The binder, an antibody Fv, covers a hydrophobic, largely helical patch of ribosomal protein L23a, bordered by lysines and acidic loops. Every structure and effect on binding here is a prediction model's call, not a measurement.

Target: MKKIEDNNTLVFIVEVKANKHQIKQAVKKLYDIDVAKVNTLIRPDGEKKAYVRLTPDYDALDVANKIGII

Starting Fv: VH: QVQLVQSGAEVRKPGASVTVSCKTSGYNLLDHEIVWVRQAPGQGLEWMGVIIPIFRQQYFAQKFKGRVTLTRDTSTSTVFMELSSLRSDDTAIYYCARFDLPSDVGGREIEPRFWGQGTLVTVSS VL: DIVMTQSPLSLPVTPGEAASISCRSSQSLVSFKGRNQLDWYLQKPGQSPQLLIYLASSRATGVPHRFSGSGSGTEFTLKISRVEAEDVGVYYCMQSLSGLTFGQGTKVEIK

A model of the two together, with the target as the first chain:
């Protein structure tokens, strides 16, 4: 359920109870990458999206190709 | 302290399904992934899959894809593994485990992993 | 799936001698940050696996210094400088770069 947005950003569907800190740490832990910023919103269907911007030394497309095909 | 407590032993016939539960305590389930590993009698360790509760995401070893379902209930801090279409060679001890990934290191030591006590599943006709 | 291949699969040793176990992966285990995502575990008889080495070469807390890990990319080695009776069991390498995969295991026993 991962995809890429503009501005070097990955998009995840996350647990509604998850806060930005937990999401940031989980992404860093899962993919061994650095995260610049996390923003979240709750969709009309009740699911929470996380927008995870990577630091400039990572390319979101390269990361998504290695992990996001899964 | 961290504990992973698994459900009790199961006996099944070929073609049935089995579900093993893994109740976690001593940490927030959303902070860590849970892996499932089995060990047939006299055999090595075999990874089955992983559930990542925060992303509601699962990954499976290719051998088990299509037969294994991993779910969680965050309100009870419990993870479930269901194995369907059982065969006699599915007889094994099934473990849940919490692994801290190397990416969580950040220059810190990795602490010991936590394992459930194991659940024997016997498949016999 | 990344395939992990261990050798030897059986390793009888005399106490006090060194032992060496190799592990080869079908793909490089190097992460985006350049870390080798390869662990070594010991499963003693009747016990759950215990972490020995993480990130190819780092000893887990409480692991004796006689255990050392080396290697990078696709080839890794665990060495035990002086095998003791308590070191018997099955040793596994495990990759964590993409999913998890164990090697077949190496049974170390006193001859």
């Amino acid at each position: 359920m991962k995809k890429i947005e503009d501005n070097n950003t990955l998009v995840f569907i996350v647990e509604v109870k998850a806060n930005k800190h937990q999401i940031k740490q989980a992404v860093k832990k899962l993919y061994d990458i650095d995260v610049a910023k996390v923003n979240t919103l709750i969709r009309p269907d009740g699911e929470k999206k996380a927008y995870v911007r990577l630091t400039p030394d990572y390319d979101a497309l390269d990361v998504a190709n290695k992990i996001g095909i899964i | 302290q961290v504990q992973l407590v698994q459900s009790g032993a199961e006996v099944r016939k070929p073609g049935a399904s089995v579900t093993v539960s893994c109740k976690t305590s001593g940490y927030n389930l959303l902070d860590h992934e849970i892996v499932w590993v089995r060990q047939a009698p006299g055999q090595g360790l075999e990874w089955m899959g992983v559930i990542i509760p925060i992303f509601r995401q699962q990954y499976f070893a290719q051998k088990f894809k299509g037969r294994v379902t991993l779910t969680r209930d965050t309100s009870t801090s419990t993870v479930f593994m269901e194995l369907s279409s059982l065969r006699s060679d599915d007889t094994a001890i099934y473990y849940c485990a919490r692994f801290d990934l190397p990416s969580d290191v950040g220059g810190r030591e990795i602490e010991p992993r936590f394992w459930g006590q194991g659940t024997l599943v016997t498949v016999s006709s | 799936d990344i395939v992990m291949t261990q050798s030897p699969l059986s390793l009888p040793v005399t106490p006090g001698e060194a032992a060496s176990i190799s592990c080869r992966s079908s793909q490089s285990l190097v992460s985006f940050k350049g870390r080798n995502q390869l662990d070594w575990y010991l499963q003693k008889p009747g016990q759950s696996p215990q972490l020995l080495i993480y990130l190819a070469s780092s000893r887990a807390t409480g692991v004796p210094h006689r255990f050392s890990g080396s290697g990078s990319g696709t080839e890794f080695t665990l060495k035990i400088s002086r095998v003791e009776a308590e070191d018997v069991g099955v040793y596994y390498c495990m990759q964590s770069l993409s999913g998890l995969t164990f090697g077949q295991g190496t049974k170390v026993e006193i001859k």

Numbering is sequential along each chain, and residues not marked heavy or light belong to the target. Each design is made from, and compared with, the best so far, called the parent sequence.

## Design 1

The heavy replacements are I to V at position 52, against L30, and S to H at 103, without steady contact. The light ones are F to V at 32, nestled among I33, Y58 and V63, and K to S at 33, salt-bridged to D34. The predicted effect is very unfavorable for binding. No reliable pose emerges, perhaps because both packing and charge pairing are reduced.

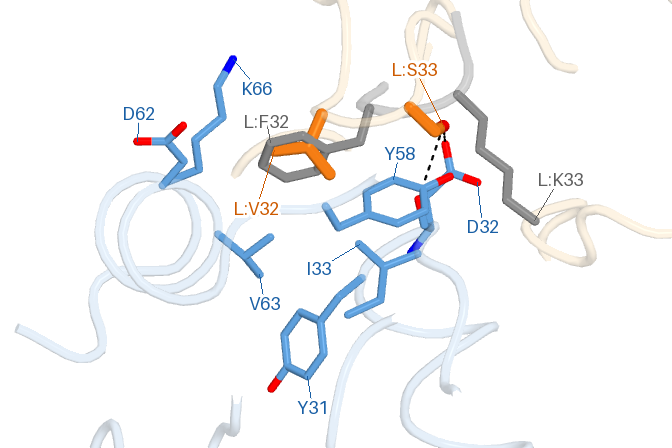
Light F to V at 32 and K to S at 33 near I33 and Y58, with old side chains gray, new orange and target residues blue. The close-ups each come from a single predicted structure, whose polar contacts are dashed; a bond that most other predictions lack is treated as absent in the text.

## Design 2

The heavy chain takes N to R at position 28 and D to K at 31, both by Q22, and L to T at 101, against K29. Light R to Q at 35 replaces a salt-bridge partner of D32. The binder is predicted to bind far less strongly. Its placement is uncertain; the added positive charges may suit the lysine-bearing helix poorly.

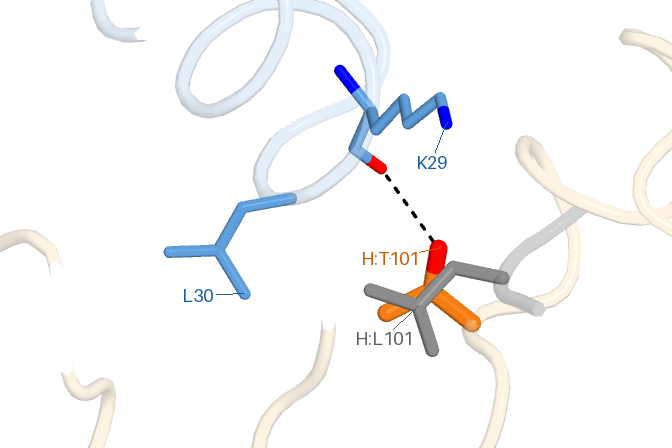
Heavy L to T at 101, beside K29 and L30.

## Design 3

Heavy L to Q at position 30 alters a residue resting on E15, and heavy Y to H at 59 one hydrogen-bonded to K2. Modelled recognition is poorer than in the parent sequence. Histidine keeps its bond, but glutamine loses contact and heavy D31 releases Q22, which likely explains the decline.

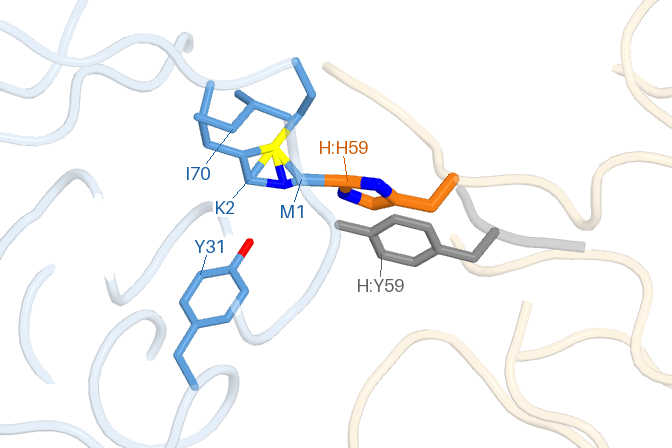
Heavy Y to H at 59, near K2 and Y31.

## Design 4

Heavy F to L at position 55, among F12, V14, A26, V27 and L30, accompanies heavy S to I at 103 and D to Y at 104, both unengaged, and light Q to Y at 37, grazing D32. Predicted binding stays about level. Leucine loses V14 and L30, while light Y37 hydrogen-bonds to D32, possibly compensating. The parent sequence stands.

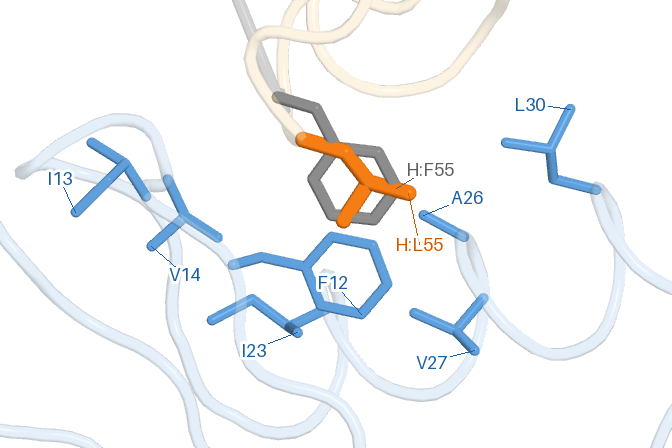
Heavy F to L at 55, among F12, A26 and V27.

## Design 5

The heavy chain takes F to Y at position 55, in that hydrophobic pocket, Q to R at 57, brushing M1 and K2, and the peripheral S to L at 103 and D to I at 104. The computed effect is strongly unfavorable. No dependable pose results; a buried hydroxyl or an arginine near K2 could be responsible.

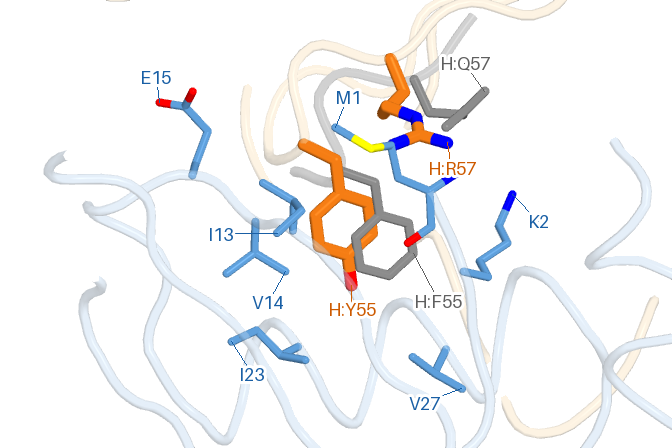
Heavy F to Y at 55 and Q to R at 57, overlaid on the earlier pose near V14 and K2.

## Design 6

The heavy replacements are D to T at position 31, bonded to Q22; E to L at 33, grazing L30; I to Q at 54, against A18, I23 and A26; and F to Q at 99, without steady contact. The binder is expected to bind less strongly. The pose is unresolved, though polar glutamine plausibly fits isoleucine's nonpolar site badly.

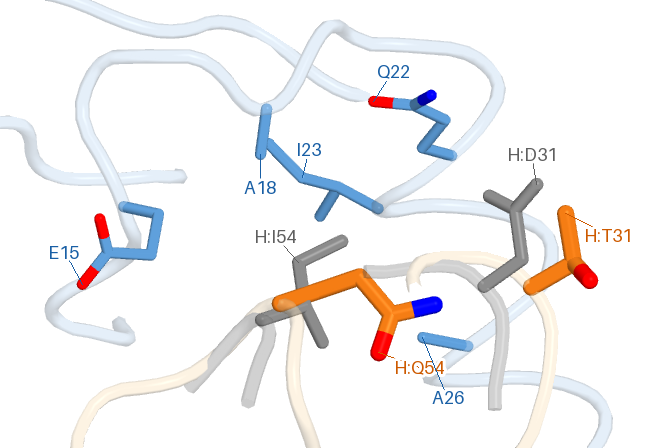
Heavy I to Q at 54 and D to T at 31, near Q22 and I23.

## Design 7

Heavy R to K at position 56 and Y to I at 59 replace partners of E47 and K2, alongside the unengaged heavy S to E at 103 and D to Q at 104. Predicted recognition roughly equals that of the parent sequence, which is retained. Both polar links disappear, perhaps offset by heavy K56 meeting E15 and heavy E103 meeting K29.

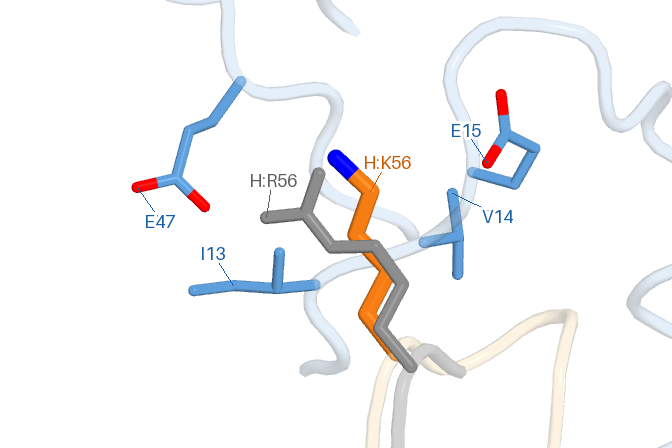
Heavy R to K at 56, near E15 and E47.

## Design 8

Heavy N to D at position 28, just reaching Q22, joins heavy L to Y at 101, against K29. With these in place, predicted binding rises, and this becomes the parent sequence. Aspartate hydrogen-bonds to Q22, and the tyrosine ring spreads across A26, K29 and L30. Either could supply the gain.

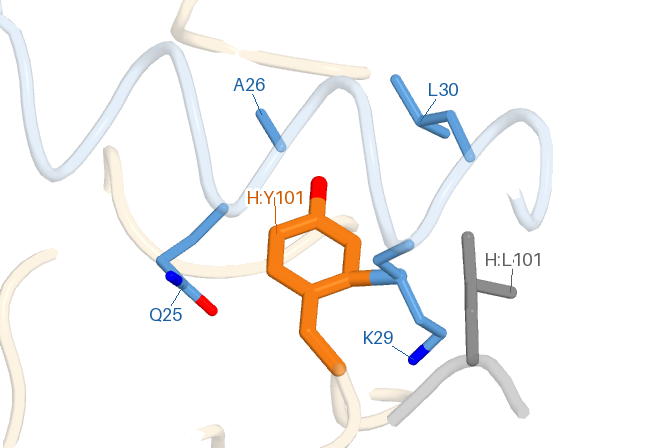
Heavy L to Y at 101 near A26, K29 and L30, with the old binder overlaid on the new pose.

## Design 9

Heavy Y to I at position 101 replaces that ring, and heavy P to G at 102 a proline touching K29. The computed effect is about neutral, and neither is kept. Both now only graze K29, but heavy D31 and heavy H32 gain hydrogen bonds to it, possibly making up the difference.

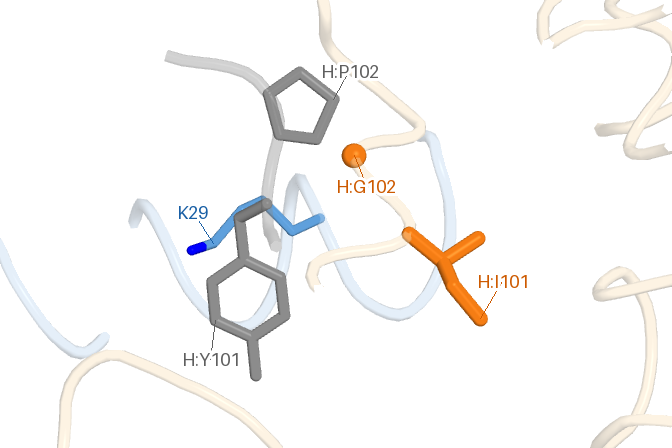
Heavy Y to I at 101 and P to G at 102 near K29, with the old binder superimposed.

## Design 10

The heavy chain takes D to T at position 31, bonded to Q22, and Y to R at 59, brushing Y31. The light takes F to R at 32, against I33, Y58, V63 and K66, and R to W at 35, paired with D32. The binder is predicted to bind much less strongly. The Q22 bond and D32 salt bridge vanish, and light R32 sits near K66, suggesting repulsion.

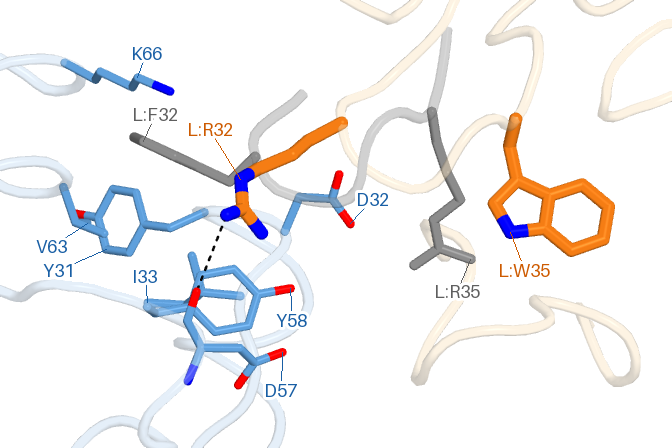
Light F to R at 32 and R to W at 35, near K66 and D32.

## Design 11

Around E15, the heavy replacements are L to Y at position 30, P to E at 53 and R to E at 56, whose arginine bridges E15 and E47. Light R to Q at 35 replaces D32's partner. Modelled recognition is far poorer. No trustworthy pose forms, plausibly because the new glutamates face acidic target residues.

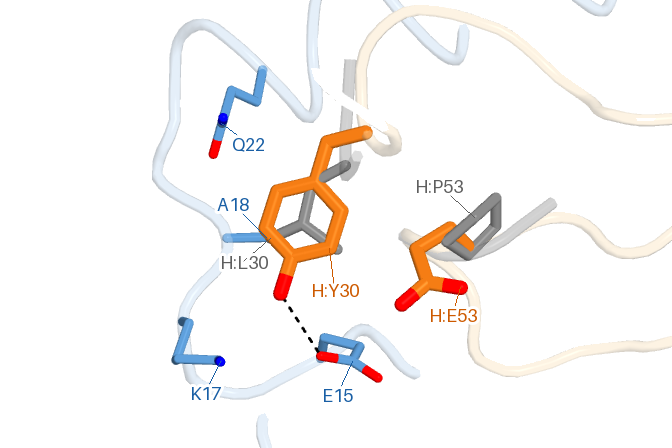
Heavy L to Y at 30 and P to E at 53, near E15 and A18.

## Design 12

Heavy L to Y at position 30, against E15, K17 and A18, comes with heavy F to L at the unengaged 99. Light S to R at 31 and K to L at 33 replace polar partners of D32 and D34. Predicted binding falls sharply. The binder cannot be placed reliably; a weakened hold on the acidic loop is one possible cause.

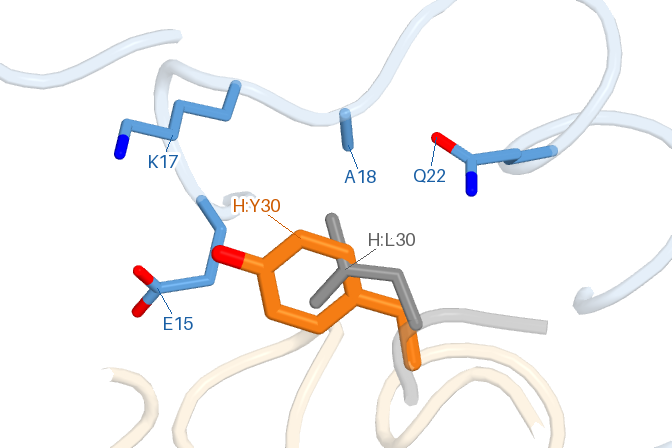
Heavy L to Y at 30, beside E15, K17 and A18.

## Design 13

Heavy Y to W at position 101 enlarges the ring on A26, K29 and L30, while light R to G at 35 replaces the arginine facing D32. The predicted effect is very unfavorable. Tryptophan merely brushes K29, and D32 loses its salt bridge while heavy D104 draws close, so shape and charge may both contribute.

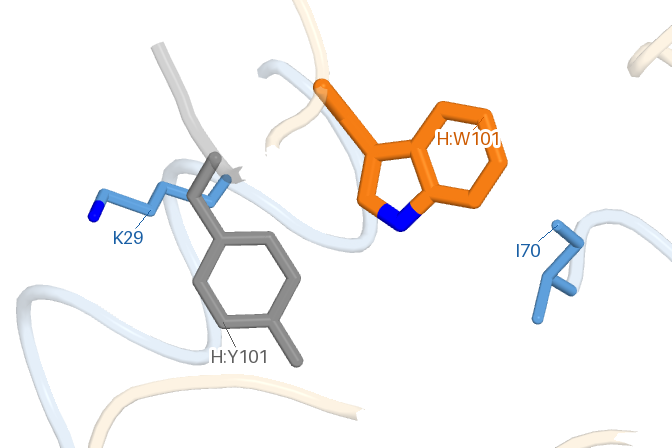
Heavy Y to W at 101 with K29 and I70, the old binder superimposed.

## Design 14

Heavy I to L at position 54, against A18, Q22, I23 and A26, accompanies light K to A at 33, which touches I33 and pairs with D34. The binder is expected to bind far less strongly. Leucine keeps a backbone bond to E15 but trades A26 for V14, and alanine loses I33 and D34. Altered branching or the missing salt bridge could explain it.

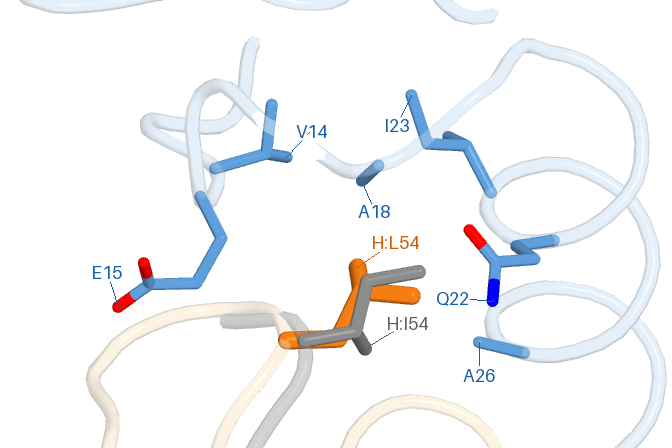
Heavy I to L at 54, among V14, I23 and A26.

## Design 15

The heavy replacements are D to I at position 28, bonded to Q22; I to L at 54 and Y to F at 101, both touching A26; and D to W at 104, which in this parent sequence engages Q25 and K28. Computed recognition is much poorer. All those contacts disappear, suggesting a looser grip along the helix.

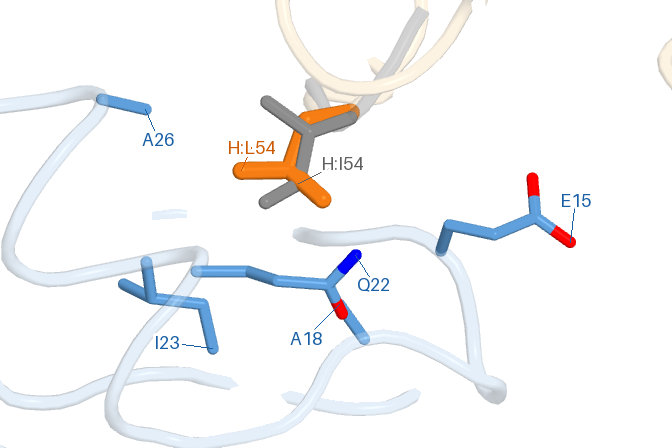
Heavy I to L at 54, near A18, Q22 and A26.

## Design 16

Heavy F to Y at position 55, in the pocket by F12 and V27, joins heavy Y to S at 101, over K29 and L30. Predicted binding falls steeply. The pose is unreliable, as with the earlier tyrosine at heavy 55, though serine's small size may also matter.

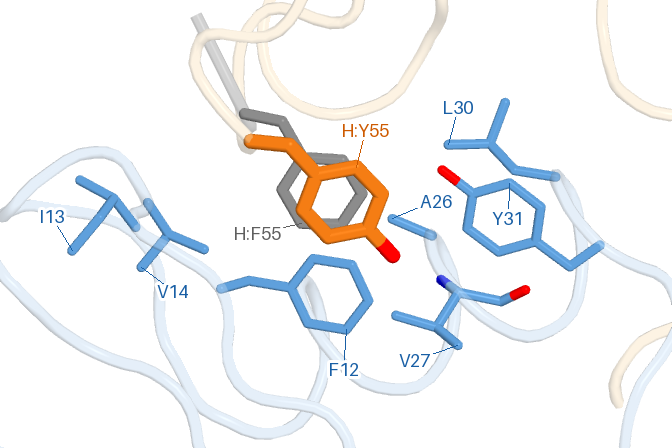
Heavy F to Y at 55, among F12, V27 and L30.

## Design 17

The heavy chain takes E to P at position 33, grazing L30, and P to F at 102, against K29. The light takes V to I at 30 and L to F at 97, neither in steady contact. The predicted effect is favorable, and all four enter the parent sequence. Heavy F102 covers K29 through D32 and bonds backbone to backbone with K29. Light F97 and light G99 make backbone hydrogen bonds to K66 and I69, and heavy I52 and heavy Y59 reach I70. The wider footprint probably helps, but no replacement is isolated.

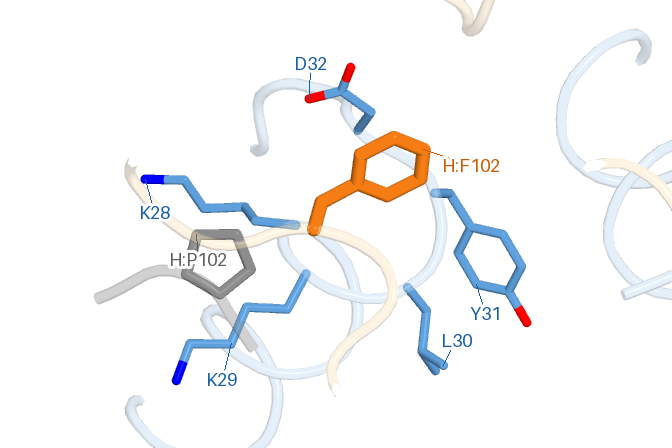
Heavy P to F at 102 along K29 to D32, with the old binder superimposed.

## Design 18

The heavy replacements are Q to E at position 57, skimming M1, and Y to Q at 101, against L30. Light S to P at 31 and F to V at 97 replace hydrogen-bond partners of D32 and K66. The binder is predicted to bind far less strongly. Despite new bonds to M1 and K66, light K33 slips off D32 and I33, hinting that proline reshapes its loop.

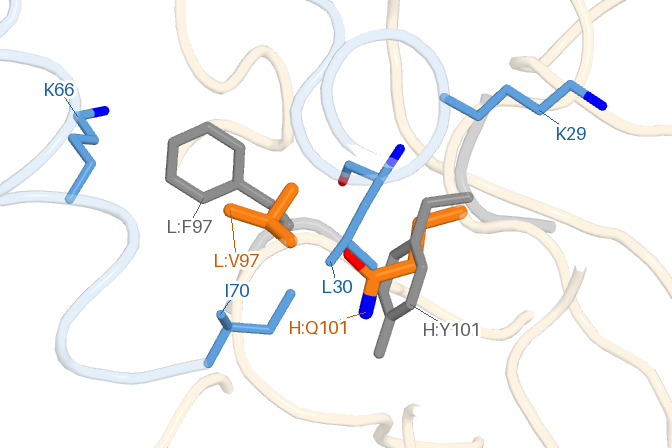
Heavy Y to Q at 101 and light F to V at 97, near L30 and K66.

## What the target wants

Design 17 is best overall, predicted to bind far better than the start, and includes the replacements from design 8.

Final Fv: VH: QVQLVQSGAEVRKPGASVTVSCKTSGYDLLDHPIVWVRQAPGQGLEWMGVIIPIFRQQYFAQKFKGRVTLTRDTSTSTVFMELSSLRSDDTAIYYCARFDYFSDVGGREIEPRFWGQGTLVTVSS VL: DIVMTQSPLSLPVTPGEAASISCRSSQSLISFKGRNQLDWYLQKPGQSPQLLIYLASSRATGVPHRFSGSGSGTEFTLKISRVEAEDVGVYYCMQSFSGLTFGQGTKVEIK

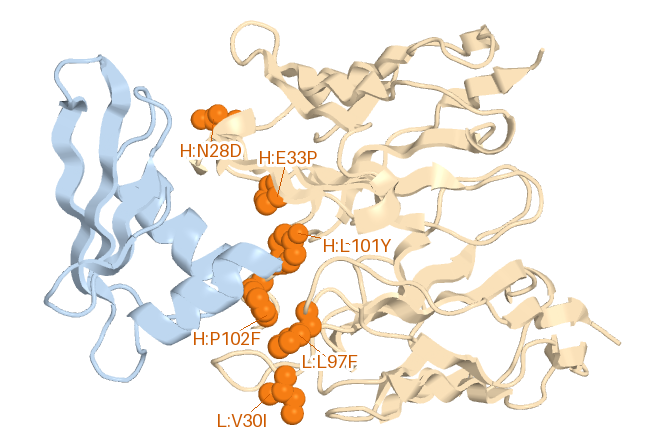
The final complex, with target pale blue, binder pale orange and side chains changed from the start as orange spheres.

The predictions favor a nonpolar center: isoleucine at heavy 54, phenylalanine at heavy 55 (leucine passes in one combination), and phenylalanine at light 32. Aromatics at heavy 101 and 102 accompany the gains around K29 and L30, although the ring at 101 appears dispensable. At the rim, they favor heavy D28 and heavy D31 bonding to Q22, light S31, K33 and R35 facing the target's D32 and D34, and light 97 and 99 making backbone bonds.

They disfavor designs with polar residues at heavy 54 or 55, acids near E15, arginine beside K66, or lost positive charge at light 33 or 35. Because the replacements come in groups, each preference remains an inference.